The target was acylphosphatase from Sphingomonas.

Target sequence: MAAHRIIVTGKVQGVGYRNWTVTRARVLGITGYVRNSGKSVEVVVSGDDAEVEKMIQLLHEGPALARVDNVEIHAANDARLKGFTKRLGA

Starting nanobody, numbered sequentially along the chain: EVQLVESGGGLVQAGGSLRLFCAASGFTLRFYPMAWLRQAPGKRREWVALIKLLGQTEYAKSVKDRFTISRDNAKNTVSLQMNSLKPEDTAIYFCAKLGSINRNSIDSWGQGTQVTVSS

Predicted complex (target, then binder):
């Protein structure tokens, strides 16, 4: 299973995006993390392909208070992360 | 680099059908919502159809039940089946990669393929 680095832009900070992401990722069994990155949200995900696709569609939607303008997906190194956490921003 | 190449356009009689194809490269199609847009002469570009990652679709009212968008993630293609064509469907049709499920969040589009429907 491959890891993906995902950059989410729009009105995505201060709207519950990160906590919402953690909840959804844990339900799907996705490992990785979410953090603020500049004005964006960065999400790193790893898991089974089917669950990762579901997670990415959720990230395109976001929580009710968010306005997601763009989701860009990049390959990432195989991250052997345990669980799914919220991390400090960069 | 992201490339989208549309094909399958042409001249067709009213009531006829066409199938458009979009070949995508430079990105992983299965991770993005995709759309078809069209632009008739002298008109603004308008949204036609959208398909989400898990296969959910949305259509403009004017084409609903006549057009079907589909995706083939293994072949990195999107298609648009157009049935019961009308002269008002005459336009350049563009395949688009969306940044989000918001129809206005277009990242890239191709050069388009002309569809001309005669009466």
């Amino acid at each position: 299973m491959a890891a993906h680095r995902i950059i989410v832009t729009g009105k995505v900070q201060g709207v519950g995006y990160r906590n919402w992401t953690v909840t959804r990722a844990r339900v799907l069994g996705i490992t990785g993390y979410v953090r603020n990155s500049g004005k964006s949200v960065e999400v790193v995900v790893s898991g089974d392909d089917a669950e990762v696709e579901k997670m990415i569609q959720l990230l395109h939607e976001g929580p009710a208070l968010a306005r997601v303008d763009n989701v860009e997906i990049h390959a990432a190194n195989d991250a052997r992360l345990k669980g799914f956490t919220k991390r400090l921003g960069a | 680099e992201v490339q989208l190449v549309e094909s399958g356009g042409g001249l067709v009689q009213a009531g006829g059908s066409l199938r458009l194809f979009c070949a995508a490269s430079g990105f992983t199609l299965r991770f993005y919502p995709m759309a078809w847009l069209r632009q008739a002469p002298g008109k603004r570009r308008e949204w036609v159809a959208l398909i989400k990652l898990l296969g959910q679709t949305e259509y403009a009212k004017s084409v609903k039940d006549r057009f079907t968008i589909s995706r083939d993630n293994a072949k990195n293609t999107v298609s648009l089946q157009m049935n019961s064509l009308k002269p008002e469907d005459t336009a350049i049709y563009f395949c688009a990669k969306l940044g989000s499920i918001n129809r206005n969040s277009i990242d890239s589009w191709g050069q388009g393929t002309q569809v001309t429907v005669s009466s």

All structures and effects on binding described here came from computation, not experiment.

## Round 1: F31R/Y32G/P33L

F31R/Y32G/P33L rewrote part of the binder's CDR1. On the target, F31 had touched H4, I56, H60 and I73, Y32 had hydrogen-bonded to E72 and the I73 backbone, and P33 had rested on H60. The combination was predicted to destabilize the complex severely. No reliable pose emerged. Losing both aromatic rings was a plausible cause, though the mutations could not be judged separately.

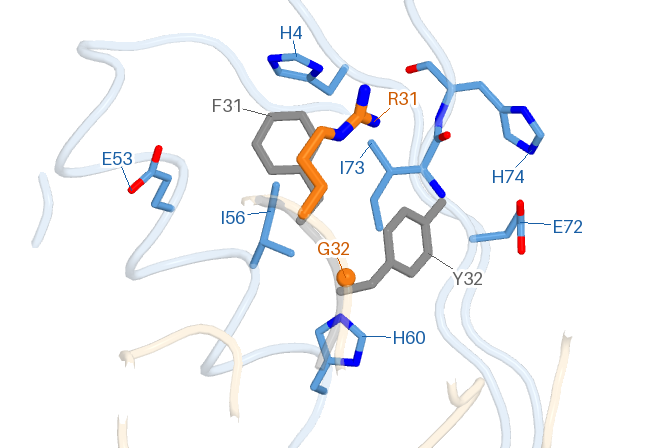
F31R/Y32G overlaid on the earlier pose near target H4, I56, E72 and I73, with old side chains gray, new ones orange and target residues blue. Here and below, any dashes link polar atoms that lie close in one sampled model; the text follows the consensus of the predictions, so the two can differ.

## Round 2: L53I

L53I altered a CDR2 leucine lying against target I56, Q57 and H60. It was predicted to stabilize the complex, and the variant became the current lead. Isoleucine kept I56 and the backbone hydrogen bond to Q57, but touched target E53 instead of H60. Branching nearer the backbone may have suited this helix surface better.

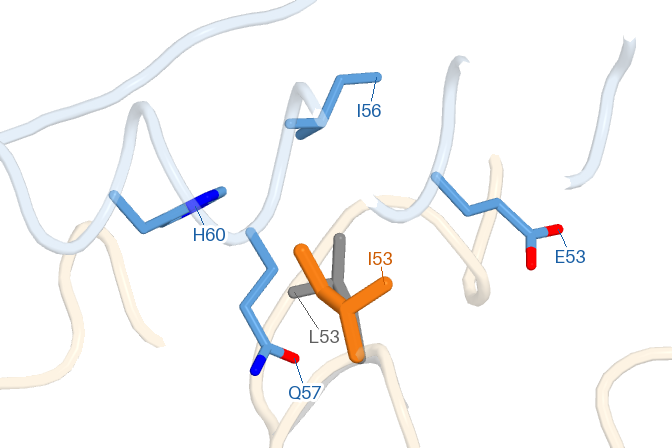
L53I beside target E53, I56, Q57 and H60.

## Round 3: Q56Y

Binder Q56 hydrogen-bonded to target Q57, and Q56Y replaced its amide with a phenol. The prediction was a less stable complex. Tyrosine found no lasting contact, and the backbone bond from binder L54 to Q57 also disappeared. The ring probably could not reproduce glutamine's bonding geometry.

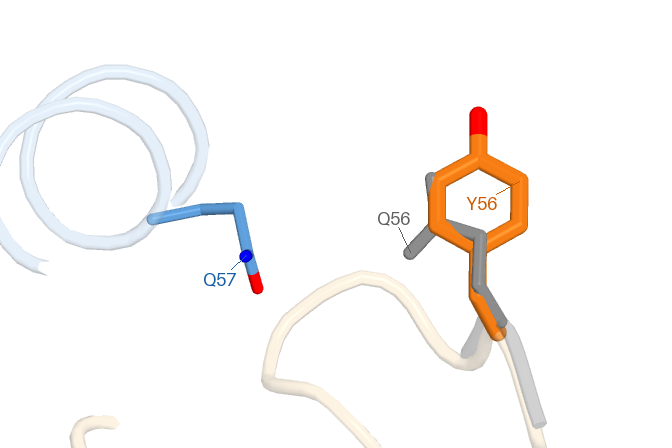
Q56Y near target Q57.

## Round 4: P33Y/G99A/I101N

P33Y/G99A/I101N spanned CDR1 and CDR3. P33 had touched target H60, G99 had bonded backbone to backbone with target V71, and I101 had leaned on target E61. Together, the mutations were predicted to stabilize the complex, and all were carried forward.

Y33 covered target Q57 and H60, A99 kept the V71 bond while adding target N70, and N101 settled against H60. The added packing apparently outweighed the loss of links from binder Y32 and K97 to target E72, and from binder S105 to target D69. This round alone could not apportion credit.

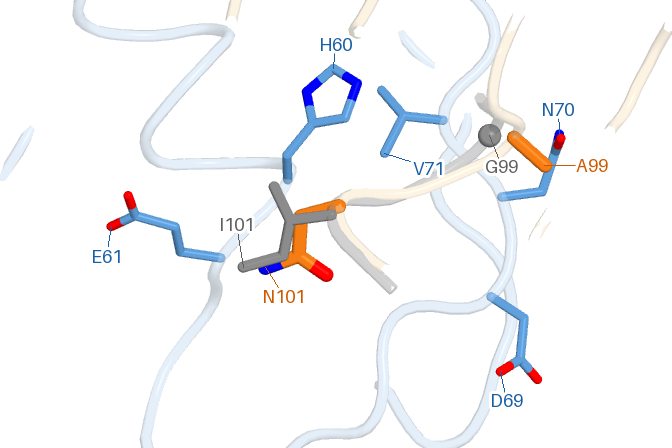
G99A/I101N with target H60, E61, N70 and V71.

## Round 5: Y33P

Y33P put proline back where the binder's tyrosine lay across target Q57 and H60. This was predicted to destabilize the complex greatly. Proline reached only H60, and binder S100 left target D69, although binder F31 gained a backbone bond to H60. The reversion showed that Y33 mattered in its own right, probably because its broad ring covered more of the helix.

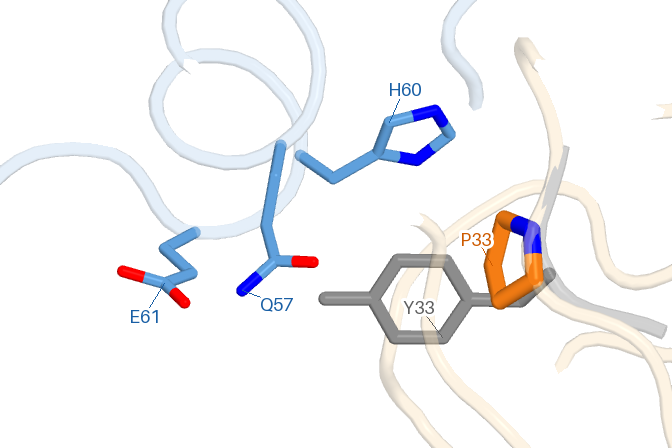
Y33P beside target Q57, H60 and E61.

## Round 6: T28L

T28L changed a CDR1 threonine that had no persistent contact with the target. Predicted stability was essentially unchanged, and the current lead kept threonine. Leucine found no partner either, so its extra hydrophobic surface presumably went unused.

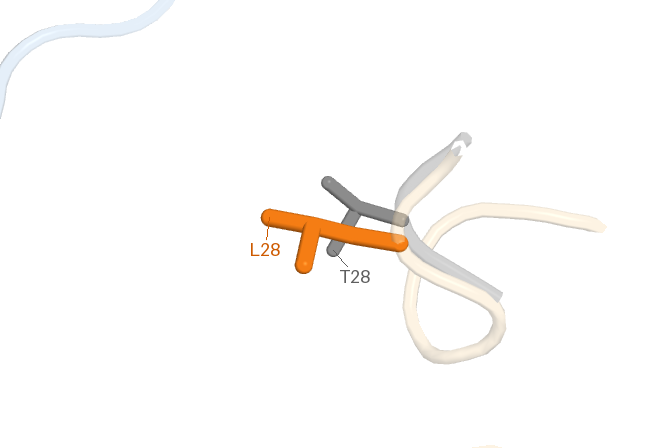
T28L, with no target residue near enough to draw.

## Round 7: R30N/F31L/Y33T

Before R30N/F31L/Y33T, binder R30 formed salt bridges with target D49 and E53, F31 nestled among target H4, V52, I56 and I73, and Y33 covered target Q57 and H60. Strong destabilization was predicted. The variant could not be placed with confidence. Removing a charge and shrinking both rings could each have contributed.

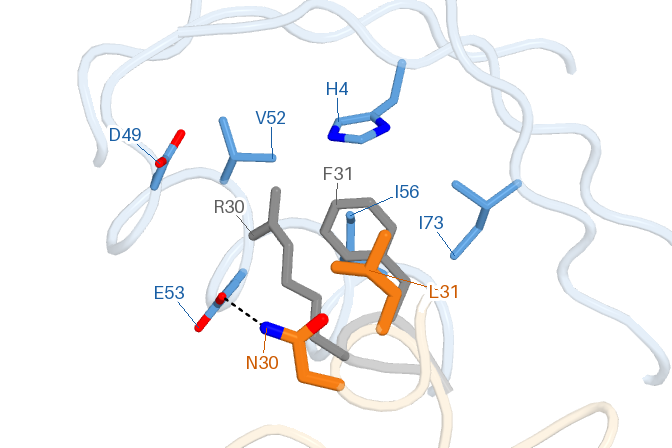
R30N/F31L with target H4, D49, V52, E53, I56 and I73.

## Round 8: R30E

R30E reversed the charge of the binder arginine paired with target D49 and E53. The complex was predicted to be far less stable. Glutamate sat close to the like-charged E53, while binder F31 lost target V52, and binder K52 and Q56 lost target Q57. Turning attraction into repulsion likely unsettled the neighboring contacts too.

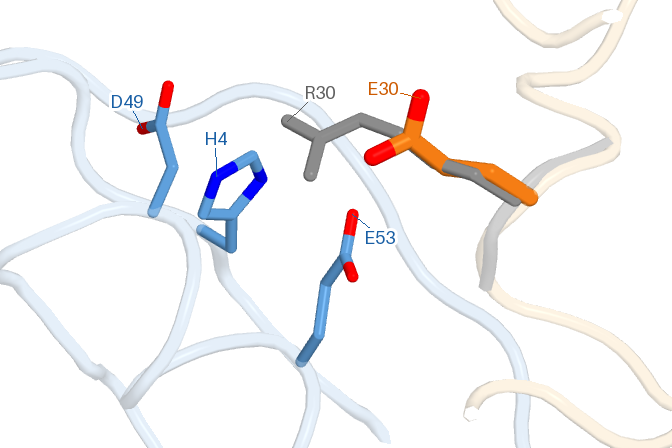
R30E near target H4, D49 and E53.

## Round 9: L54M

In CDR2, L54M replaced a leucine that lay along target E53, K54 and Q57 and bonded to Q57 through its backbone. The mutation was predicted to destabilize the complex. Methionine made the same contacts, so these did not explain the result. Its more flexible chain may have been costlier to hold in place.

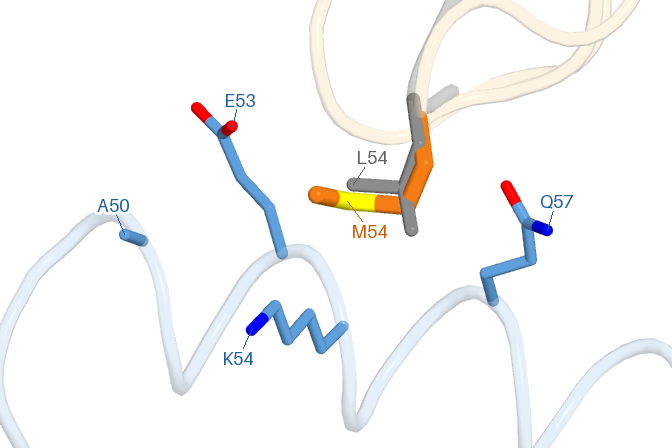
L54M beside target E53, K54 and Q57.

## Round 10: D107S

D107S removed a negative charge from a CDR3 position with no steady partner on the target. Stabilization was predicted, and this variant became the current lead. Serine made no lasting contact itself, but binder K97 recovered its salt bridge with target E72, and binder Y32 both hydrogen-bonded to E72 and pressed against it. D107 had been close to E72 in the starting design, so removing its charge may have eased repulsion or freed K97.

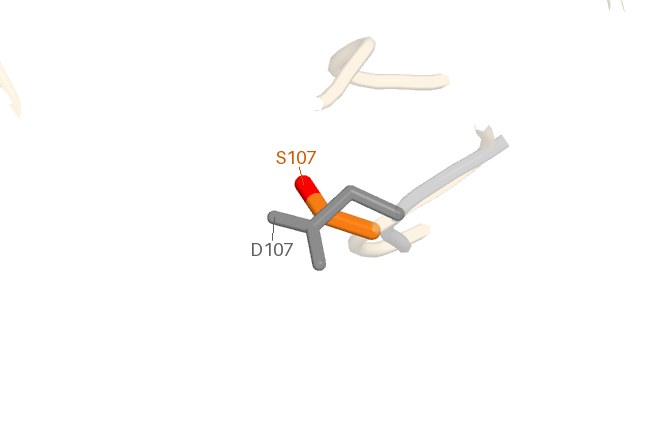
D107S, with no target residue within drawing range.

## Round 11: F31V

F31V put a small, branched side chain in place of the binder ring seated among target H4, V52, I56 and I73. It was predicted to destabilize the complex sharply. The nanobody adopted a different pose, with V31 against target H60 and its backbone bonded to target Q57. Valine was probably too short to anchor the original arrangement.

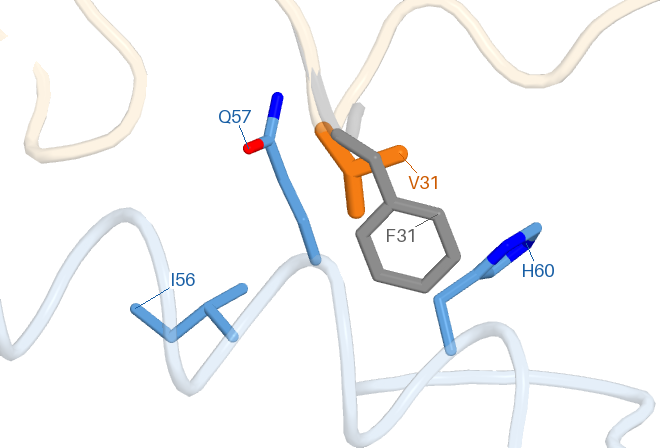
F31V near target I56, Q57 and H60, with the old binder overlaid on the new pose.

## Round 12: Y32N

Binder Y32 lay against target E72 and I73, hydrogen-bonding to the former and to the latter's backbone. Y32N substituted a short amide, and a large loss of stability was predicted. Asparagine only grazed I73, and the salt bridge from binder K97 to E72 broke. New contacts from binder F31 to target E53 and binder S100 to target V68 apparently could not replace tyrosine's reach and surface.

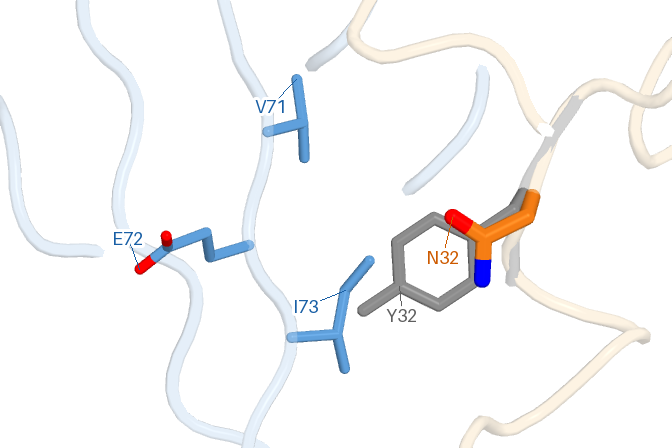
Y32N beside target V71, E72 and I73.

## Round 13: K52I/I53L/N101Q

K52I/I53L/N101Q changed CDR2 and CDR3 together. On the target, K52 had touched Q57, I53 had touched E53, I56 and Q57, and N101 had touched H60. The set was predicted to be strongly destabilizing.

I52 and Q101 merely brushed the target, while L53 traded E53 for H60. Binder Y33 gained a hydrogen bond to Q57, but binder positions 53, 54 and 56 lost theirs, and R30 lost target D49. Disruption around Q57 was a likely cause, though no single mutation could be blamed.

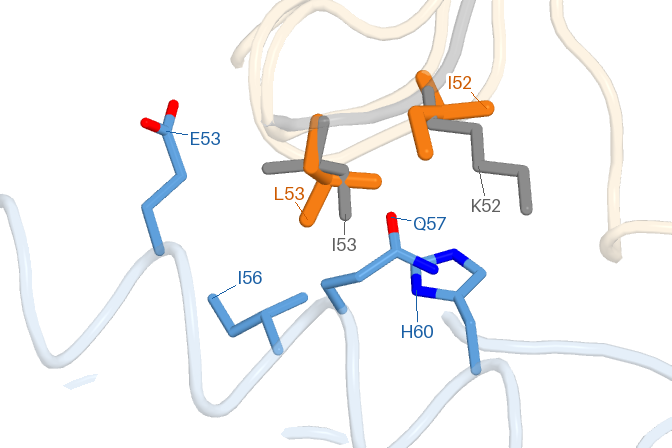
K52I/I53L with target E53, I56, Q57 and H60.

## Round 14: T28I/Y33P/I106V

Of the binder residues changed in T28I/Y33P/I106V, only Y33 had steadily touched the target, at Q57 and H60. The modelled complex was greatly destabilized. I28 skimmed target H4, V106 stayed uninvolved, and P33 kept only H60. Binder K52 and N101 also lost their packing, while F31 picked up target E53. Given round 5, proline was the likeliest cause.

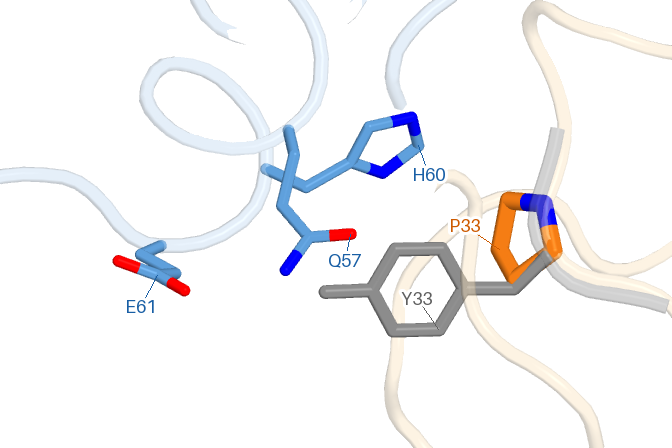
Y33P near target Q57, H60 and E61.

## Round 15: Y32S

Y32S kept a hydroxyl but removed the binder ring that engaged target E72 and I73. It was predicted to destabilize the complex. Serine held no lasting contact and, as with asparagine, binder K97 lost E72 while F31 and S100 gained target E53 and V68, respectively. Short polar groups seemed unable to span the gap to this strand, although the contacts did not explain why serine cost less than asparagine.

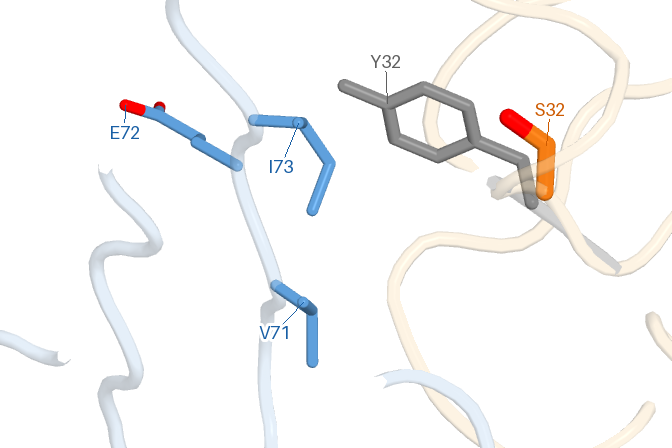
Y32S beside target V71, E72 and I73.

## Round 16: F31D

F31D introduced a carboxylate where the binder's phenylalanine met target H4, V52, I56 and I73. Severe destabilization was predicted, and no trustworthy pose was found. A small, charged group was probably ill suited to this largely nonpolar patch, where it would have to shed water with little in return.

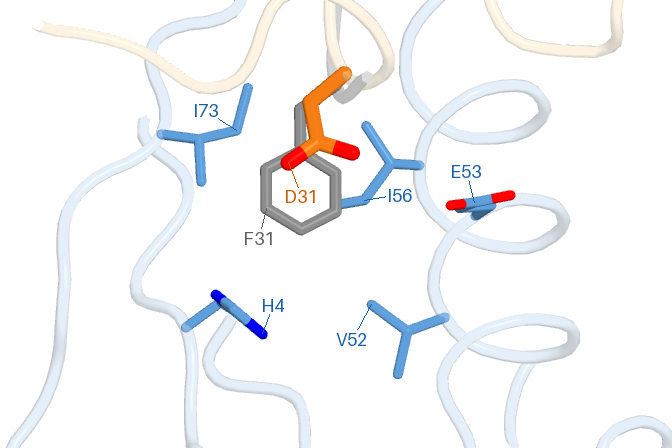
F31D overlaid on the earlier pose, with target H4, V52, I56 and I73.

## Round 17: I53Y

I53Y enlarged the binder residue resting on target E53, I56 and Q57. The change was predicted to destabilize the complex heavily. The pose was too uncertain to assign contacts. Since even leucine had fared worse than isoleucine here, the site probably demanded a particular shape that a bulky ring could not match.

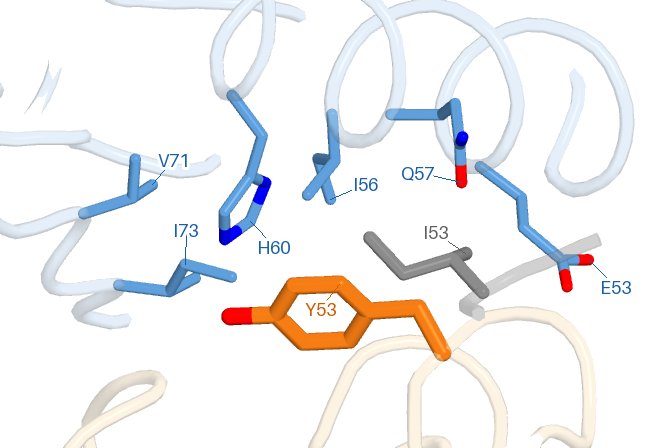
I53Y with target E53, I56, Q57 and H60.

## Round 18: L54S

L54S shortened the binder leucine lying along target E53, K54 and Q57. A much less stable complex was predicted. Serine retained the backbone bond to Q57 but none of the packing, and binder K52 and Q56 lost Q57, although F31 gained target E53. Leucine had probably covered the nonpolar stems of these polar target side chains and steadied the loop.

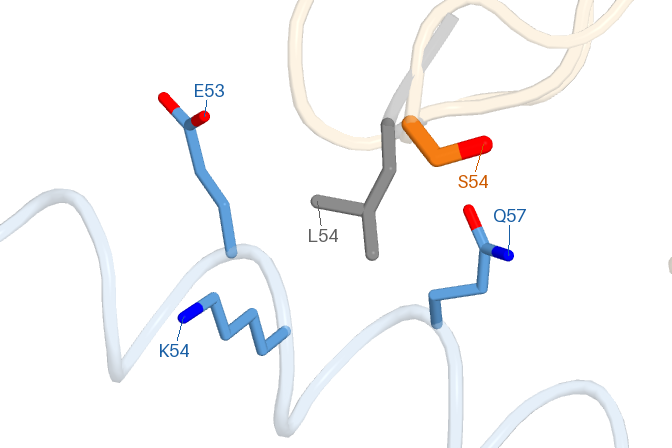
L54S beside target E53, K54 and Q57.

## The final design and what the predictions favored

The best design was the current lead from round 10, carrying P33Y/L53I/G99A/I101N/D107S. It had a confidently modelled interface and was predicted to form a far more stable complex than the starting nanobody.

Final sequence: EVQLVESGGGLVQAGGSLRLFCAASGFTLRFYYMAWLRQAPGKRREWVALIKILGQTEYAKSVKDRFTISRDNAKNTVSLQMNSLKPEDTAIYFCAKLASNNRNSISSWGQGTQVTVSS

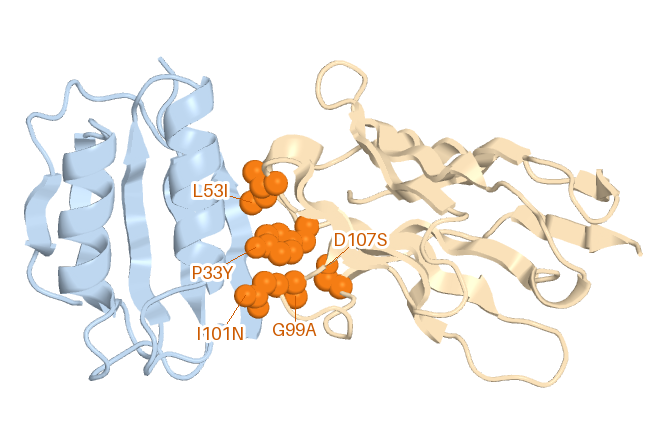
The whole final complex, with the target pale blue, the binder pale orange and side chains that differ from the start as orange spheres.

In the binder's CDR1, the predictions favored a positive charge followed by a run of aromatic rings. R30 faced target D49 and E53, F31 filled the patch formed by target H4, V52, I56 and I73, Y32 reached target E72 and I73, and Y33 covered target Q57 and H60. In CDR2, they favored branched aliphatic side chains against the helix, specifically I53 and L54, with K52 and Q56 helping to surround target Q57.

In CDR3, the favored design paired the A99 backbone with target V71 and set N101 against target H60, although those mutations were never isolated. Neutral serine was preferred to aspartate at binder position 107, apparently letting K97 pair with target E72.

The binder changes to avoid, by these predictions, were acids at 30 or 31, smaller replacements for the rings at 31 to 33, tyrosine at 53 or 56, and a more flexible or small polar side chain at 54.